Our target is an AbrB/MazE/SpoVT family DNA-binding domain-containing protein from Nitrososphaerota.

Here is its sequence: MPKAVSVTKKIGKTFKQYGRVTIPQKMLKHSKRREVTVVLEDMRYVFEADKYGRIYLPPEIRQRVEDMQVIEVATSDGNVLVKFKRF

And here is the 64-residue minibinder we start from: MPERLEVYVSRFRDDGERYLMIQVYRRIGNVVRLAASSELEPEGGRFSRRRIRRIIRRLLRRVQ

Here is the predicted structure of the unmutated complex.
Amino acid sequence: MPKAVSVTKKIGKTFKQYGRVTIPQKMLKHSKRREVTVVLEDMRYVFEADKYGRIYLPPEIRQRVEDMQVIEVATSDGNVLVKFKRF
Amino acid sequence: MPERLEVYVSRFRDDGERYLMIQVYRRIGNVVRLAASSELEPEGGRFSRRRIRRIIRRLLRRVQ
């Protein structure tokens, strides 16, 4: 069984300008259809990463995390999850 | 739960250049799935309401 893997990133200028999150290709290899799920409270936003591992969050989603500082990307059972944390 | 399509037009600036991306989402309950997306389009002097409507129609045809 694949091990759970987690990566954290500081929210920087690229995310604030584009809503772009780049997912390591290693994590996408185990994801069906290169799907990435952004988890915000009770909502699930499902994206398909492009060939460079990028997803783009629209402004409405970015607005909900504007006061967060860290992006956590984790894998679990073939799913790639993205969460936002304050610290 | 009824399905709903939502269209988002996002504008960006990078290194003095302007870009546009149009995304169509399919929402069912608390799950919102990206169903179609344009590429990052340079928003030069050629981005009109007409072009944006054409992109939206093209994306909607793909999801419907």
């Amino acid at each position: 069984m694949p091990k759970a893997v987690s990566v954290t990133k500081k929210i920087g200028k690229t995310f604030k300008q584009y809503g772009r999150v780049t997912i390591p290709q290693k994590m996408l290899k185990h994801s069906k259809r290169r799907e990435v799920t952004v988890v915000l409270e009770d909502m699930r936003y499902v994206f398909e990463a492009d060939k460079y591992g990028r997803i783009y969050l629209p402004p409405e989603i970015r607005q909900r995390v504007e006061d967060m500082q860290v992006i956590e990307v984790a894998t679990s059972d073939g799913n790639v999850l993205v969460k936002f944390k304050r610290f | 739960m009824p399905e709903r399509l939502e269209v988002y037009v996002s504008r960006f600036r990078d290194d003095g250049e302007r870009y546009l991306m149009i995304q169509v989402y399919r929402r069912i309950g608390n799950v919102v799935r990206l169903a179609a997306s344009s590429e990052l389009e340079p928003e030069g002097g050629r981005f009109s309401r007409r072009r944006i409507r054409r992109i939206i129609r093209r994306l909607l045809r793909r999801v419907q």

All the structures and binding effects are model predictions, so experiments might tell a different story.

We begin with F12L, on the binder's first strand, where the phenylalanine rests against the target's Y18. With F12L, the binder is expected to bind about as tightly as before. Leucine reaches both Y18 and Y56 of the target, while elsewhere binder L34 loses touch with target F47. An aromatic ring seems optional here. The parent sequence, our best design so far, stays as it is, because only an improvement replaces it.

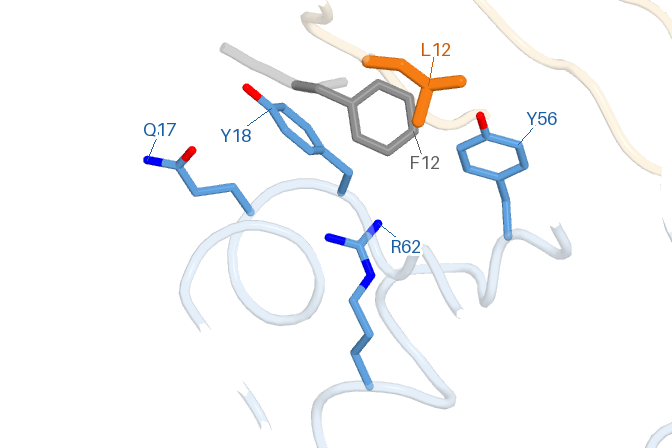
F12L beside target Q17, Y18, Y56 and R62, with the old side chain in gray, the new one in orange and target residues in blue. Only one of the repeated predictions is pictured each time, with dashes for its possible hydrogen bonds; only those that persist from model to model count as bonds in the text.

On the second strand, Q23D replaces a glutamine that hydrogen-bonds to the backbone of target Y56. For Q23D, predicted binding is lower. The mutant has no reliable bound arrangement for us to inspect, but aspartate is shorter and cannot donate a hydrogen bond as glutamine does, so it probably fails to keep that link.

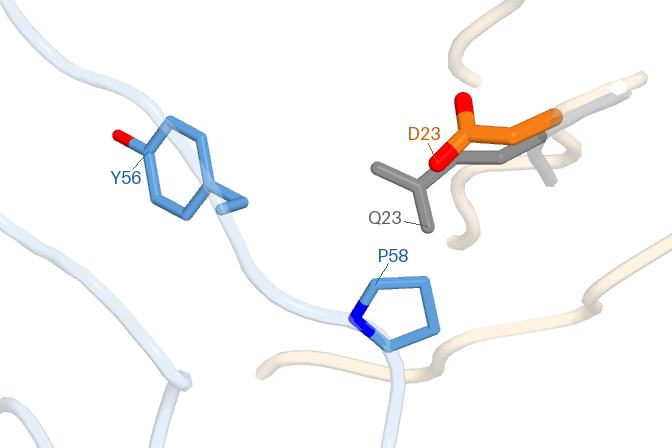
Q23D, with target Y56 and P58.

Back at position 12, F12A cuts the side chain lying against target Y18 down to a methyl group. Here's what F12A does in the model: it leaves affinity essentially unchanged. Alanine only grazes Y18, but the binder's neighboring R13 now leans on that tyrosine, which may make up the difference.

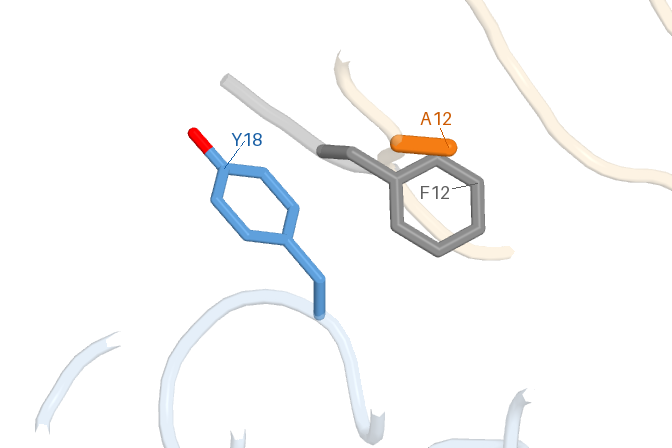
F12A near target Y18, with the old binder laid onto the new pose.

Now to the third strand and L34S. This leucine touches target F47, and its backbone hydrogen-bonds to that of target V46. After L34S, we expect a loss in affinity relative to the parent sequence. The mutant cannot be placed on the target with confidence. A small polar serine may offer too little greasy surface to shelter this meeting of strands.

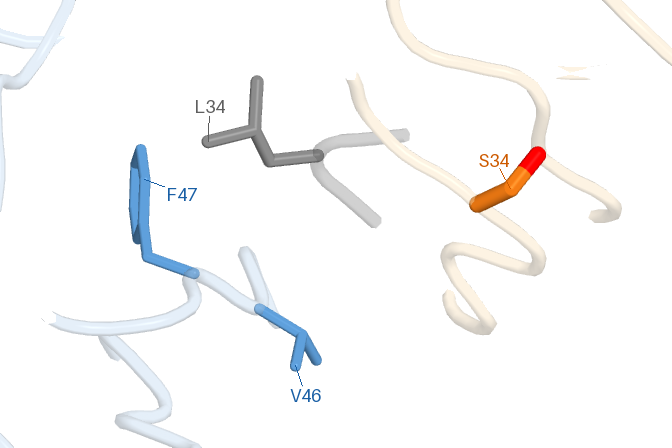
L34S laid onto the earlier design's pose, with target V46 and F47.

R13Y puts a ring on the first strand, where the arginine only brushes target Y18. With R13Y, the binder is predicted to hold on about as tightly. The new residue makes a hydrogen bond to Y18 through its backbone, which apparently adds little.

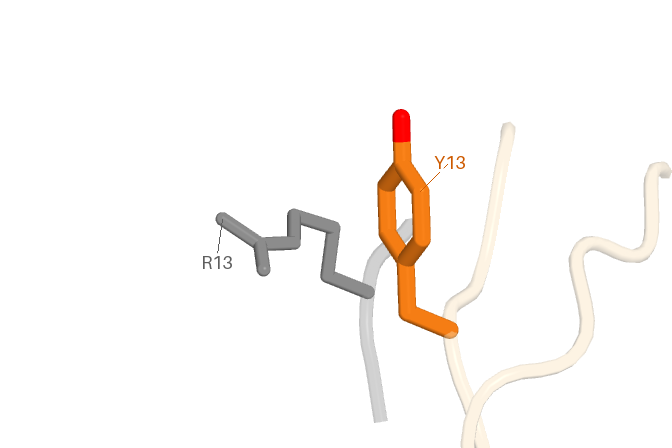
R13Y, with no target residue close enough to draw.

V32D brings a charge to the third strand. The valine lies against target Y45 and pairs, backbone to backbone, with target R44 and V46. For V32D, computed binding is steady. Aspartate keeps all those contacts, and binder R13 settles against target Y18. Strand pairing uses main-chain atoms, which probably explains how such a different side chain gets by.

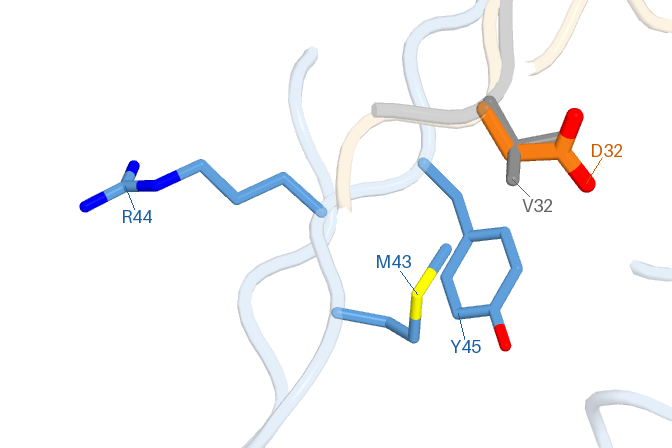
V32D alongside target M43, R44 and Y45.

Y19F removes a hydroxyl from a second-strand residue that has no lasting contact with the target. What does that do to this binder? It keeps predicted affinity about where it was. Phenylalanine finds no steady partner either, so the hydroxyl seems to matter little.

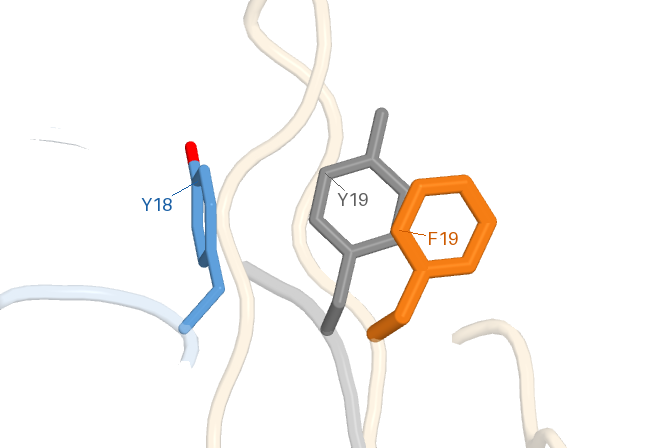
Y19F, with target Y18.

Next is S10L, on the first strand. The serine sits just within reach of target P58, P59 and R62. After S10L, the binder shows a large predicted gain in affinity over the parent sequence. Leucine nestles against target Y56 and P58, and binder R13 picks up contact with target Y18. The likely reason is that a larger, nonpolar side chain covers ring surfaces that serine left open. We carry S10L forward.

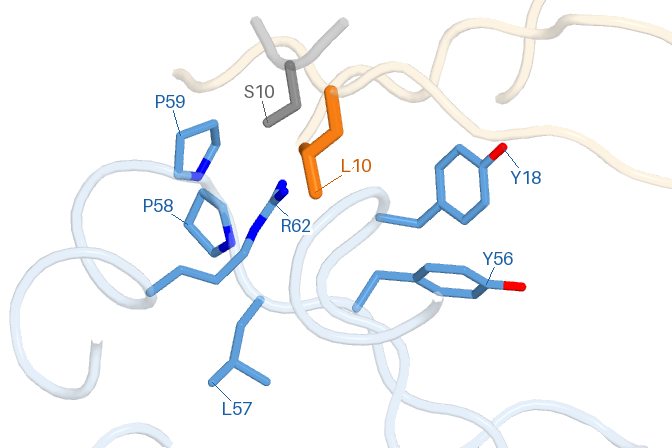
S10L among target Y18, Y56, L57, P58, P59 and R62.

In this new parent sequence, binder F12 touches both Y18 and Y56 of the target, and F12Q exchanges its ring for an amide. With F12Q, the binder is expected to bind far less tightly. No dependable pose emerges. Lost nonpolar contact is a tempting explanation, but alanine was tolerated here in the starting design, so the cause remains uncertain.

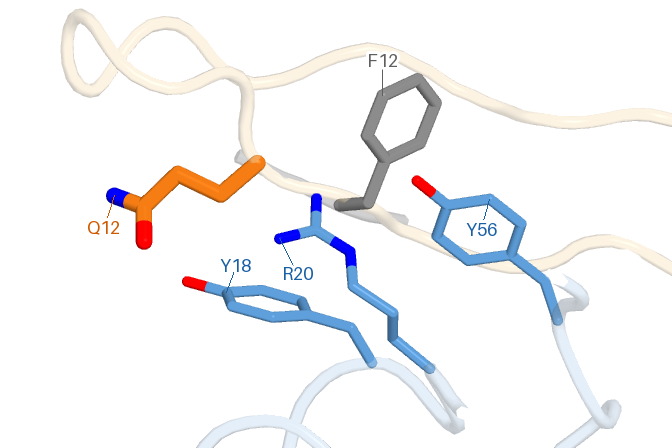
F12Q laid onto the earlier design's pose, with target Y18, R20 and Y56.

V31Y enlarges a third-strand residue that only skims target R44 and V46. For V31Y, modelled binding is lower. The tyrosine does lie against V46, but N30, in the adjoining binder loop, loses its hydrogen bond to the backbone of target D42. Perhaps fitting the ring in disturbs the loop and costs more than the new contact returns.

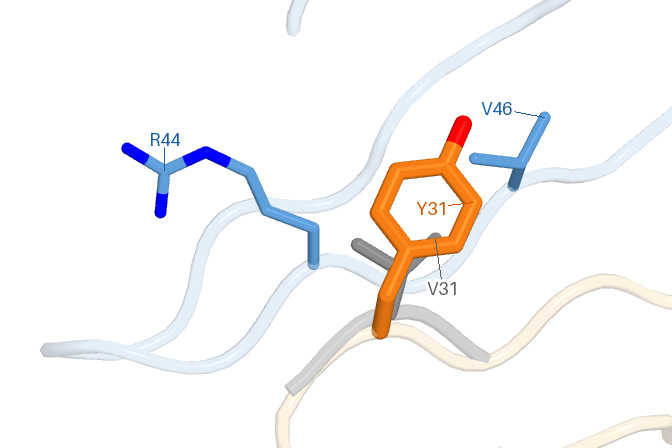
V31Y next to target R44 and V46.

R13E reverses a charge on the first strand, where the arginine by now both touches and hydrogen-bonds to target Y18. Here's what the reversal is predicted to do: it keeps affinity roughly unchanged. Glutamate preserves both interactions and adds a backbone hydrogen bond to target R20. The sign of the charge appears unimportant here, and the arginine stays.

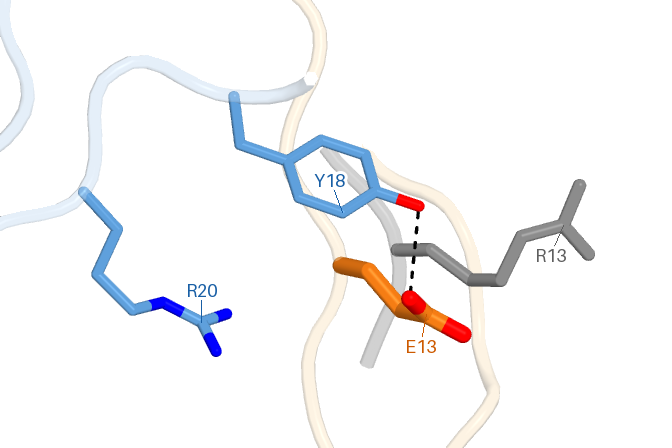
R13E, with target Y18 and R20.

On the second strand, Y25F takes the hydroxyl off a tyrosine that sits against target F47 and P58. After Y25F, we expect a gain in affinity over the parent sequence. Phenylalanine has the same partners, so the contacts alone don't explain it. One possibility is that this nonpolar patch suits a ring with no hydroxyl to pull away from water. Y25F joins S10L in the parent sequence.

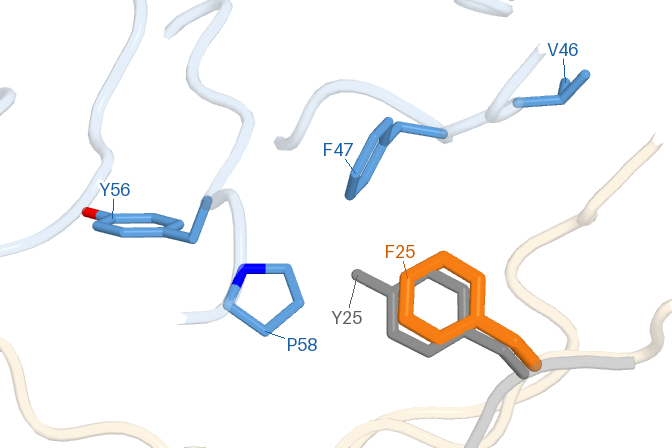
Y25F among target V46, F47, Y56 and P58.

On that background we meet F12Q again, with the phenylalanine still against target Y18 and Y56. With F12Q, the binder is now expected to bind more tightly. Glutamine stays in contact with both tyrosines and hydrogen-bonds to target R20 and the backbone of Y18, although binder R13 gives up its own hydrogen bond to Y18. The amide plausibly satisfies polar groups that a phenyl ring cannot.

Notice that our two F12Q mutants differ only by Y25F. The predicted effect of an edit can evidently depend on the rest of the sequence, though the contacts don't show how these positions are coupled. This time we keep F12Q.

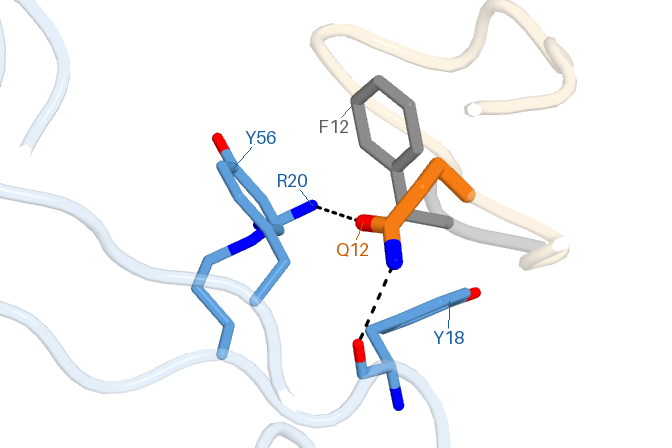
F12Q, with target Y18, R20 and Y56.

S37R places a long, positive side chain on the third strand, where serine has no regular target partner. For S37R, predicted binding holds steady. Arginine comes just into range of target E48 and D50, presumably too loosely to form a useful salt bridge.

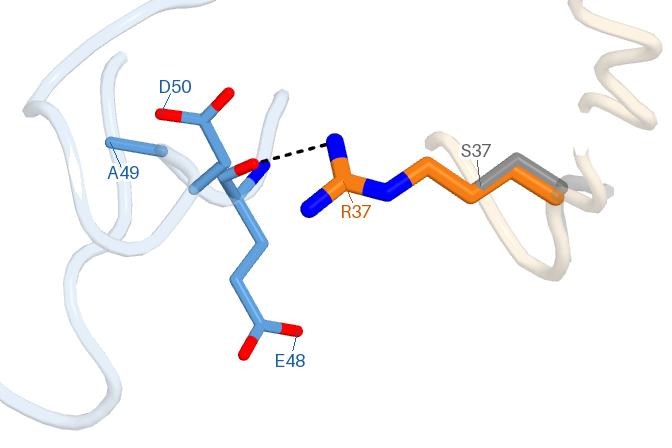
S37R near target E48, A49 and D50.

Further along that strand, E39R flips the charge of another residue without a settled target contact. Its computed effect is to leave affinity about the same. The arginine doesn't engage the target either, which suggests that this position lies outside the working interface.

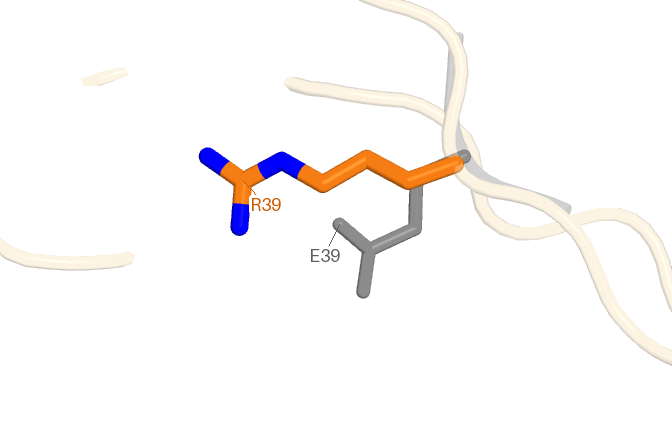
E39R, with no target residue near enough to show.

R11P changes a first-strand arginine that has only glancing contact with target Q17 and Y18. After R11P, the binder shows a large predicted loss in affinity relative to the parent sequence. We get no trustworthy pose, but the backbone is the likely culprit. Proline lacks an amide hydrogen and restricts the chain's angles, so it could distort the strand right between binder L10 and Q12.

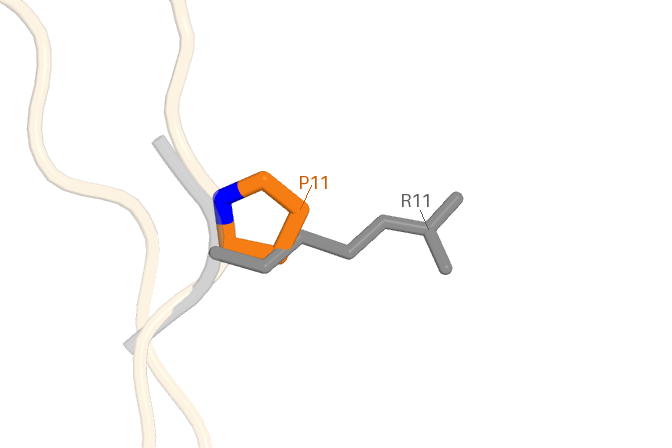
R11P laid onto the earlier design's pose, with no target residue close enough to draw.

On the third strand, R33L replaces an arginine that forms a salt bridge with target E35 and lies along target V46. With R33L, the binder is expected to bind far less tightly. It adopts a different pose, in which leucine merely brushes target R44. The charge pair may help hold the strands in register, and leucine cannot supply it.

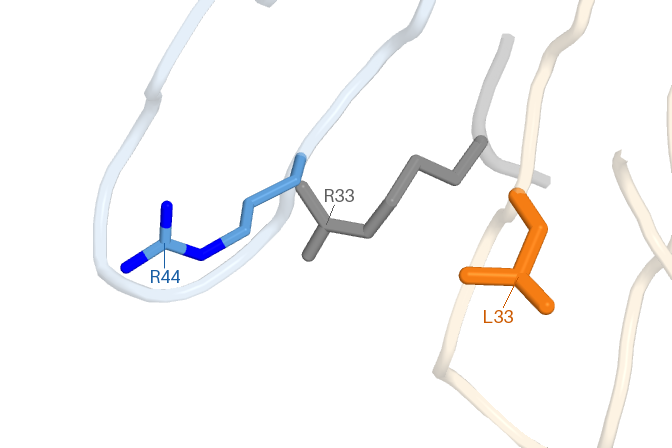
R33L near target R44, with the old binder laid onto the new pose.

Y8Q trades a ring for an amide on the first strand, where the tyrosine covers target P58 and E60. For Y8Q, predicted binding is much lower. Glutamine still touches P58 and even hydrogen-bonds to E60, but binder E6 now sits close to E60, negative beside negative. Binder Q12 and R13 also lose their hydrogen bonds to target R20, and R13 comes away from target Y18. The broad ring may help seat this whole strand.

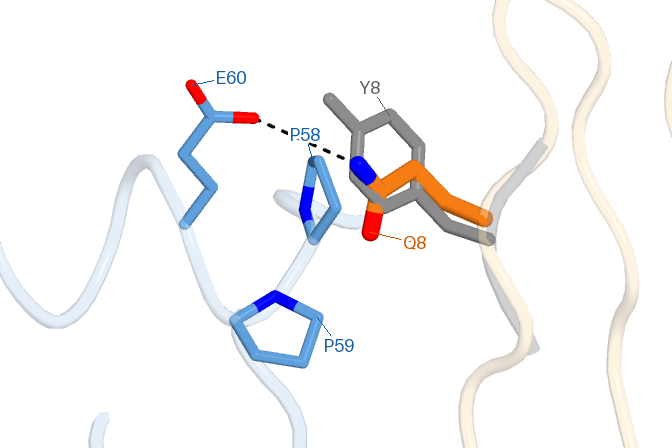
Y8Q, with target P58, P59 and E60.

Our best design therefore carries S10L/F12Q/Y25F. It is predicted to bind far better than the starting design, and its interface is modelled with confidence.

Here is its sequence: MPERLEVYVLRQRDDGERYLMIQVFRRIGNVVRLAASSELEPEGGRFSRRRIRRIIRRLLRRVQ

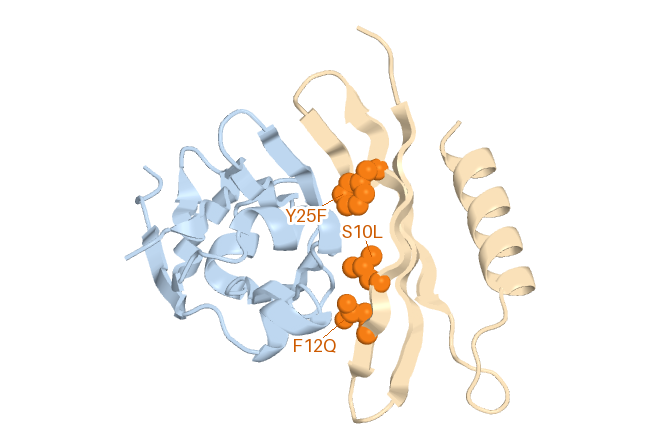
The whole final complex, with the target in pale blue, the binder in pale orange and side chains that differ from the start as orange spheres.

So what does this target want? The predictions favor nonpolar cover over its F47, Y56 and P58, supplied by the binder's Y8, L10, M21, F25 and L34. Among the residues compared, that means tyrosine at 8, leucine at 10 and 34, and phenylalanine at 25. They also favor backbone pairing of binder positions 30, 32 and 34 with the target strand at R44 and V46.

Around that core, they favor well-placed polar groups: binder Q23 for the backbone of target Y56, binder R33 for target E35 and, once F25 is present, binder Q12 for target Y18 and R20. Binder positions 13, 19, 32, 37 and 39 tolerate the edits tried, without a predicted gain. The edits to avoid, on these predictions, are proline at 11, a bulky ring at 31, aspartate at 23, leucine at 33, and smaller polar replacements at 8 or 34.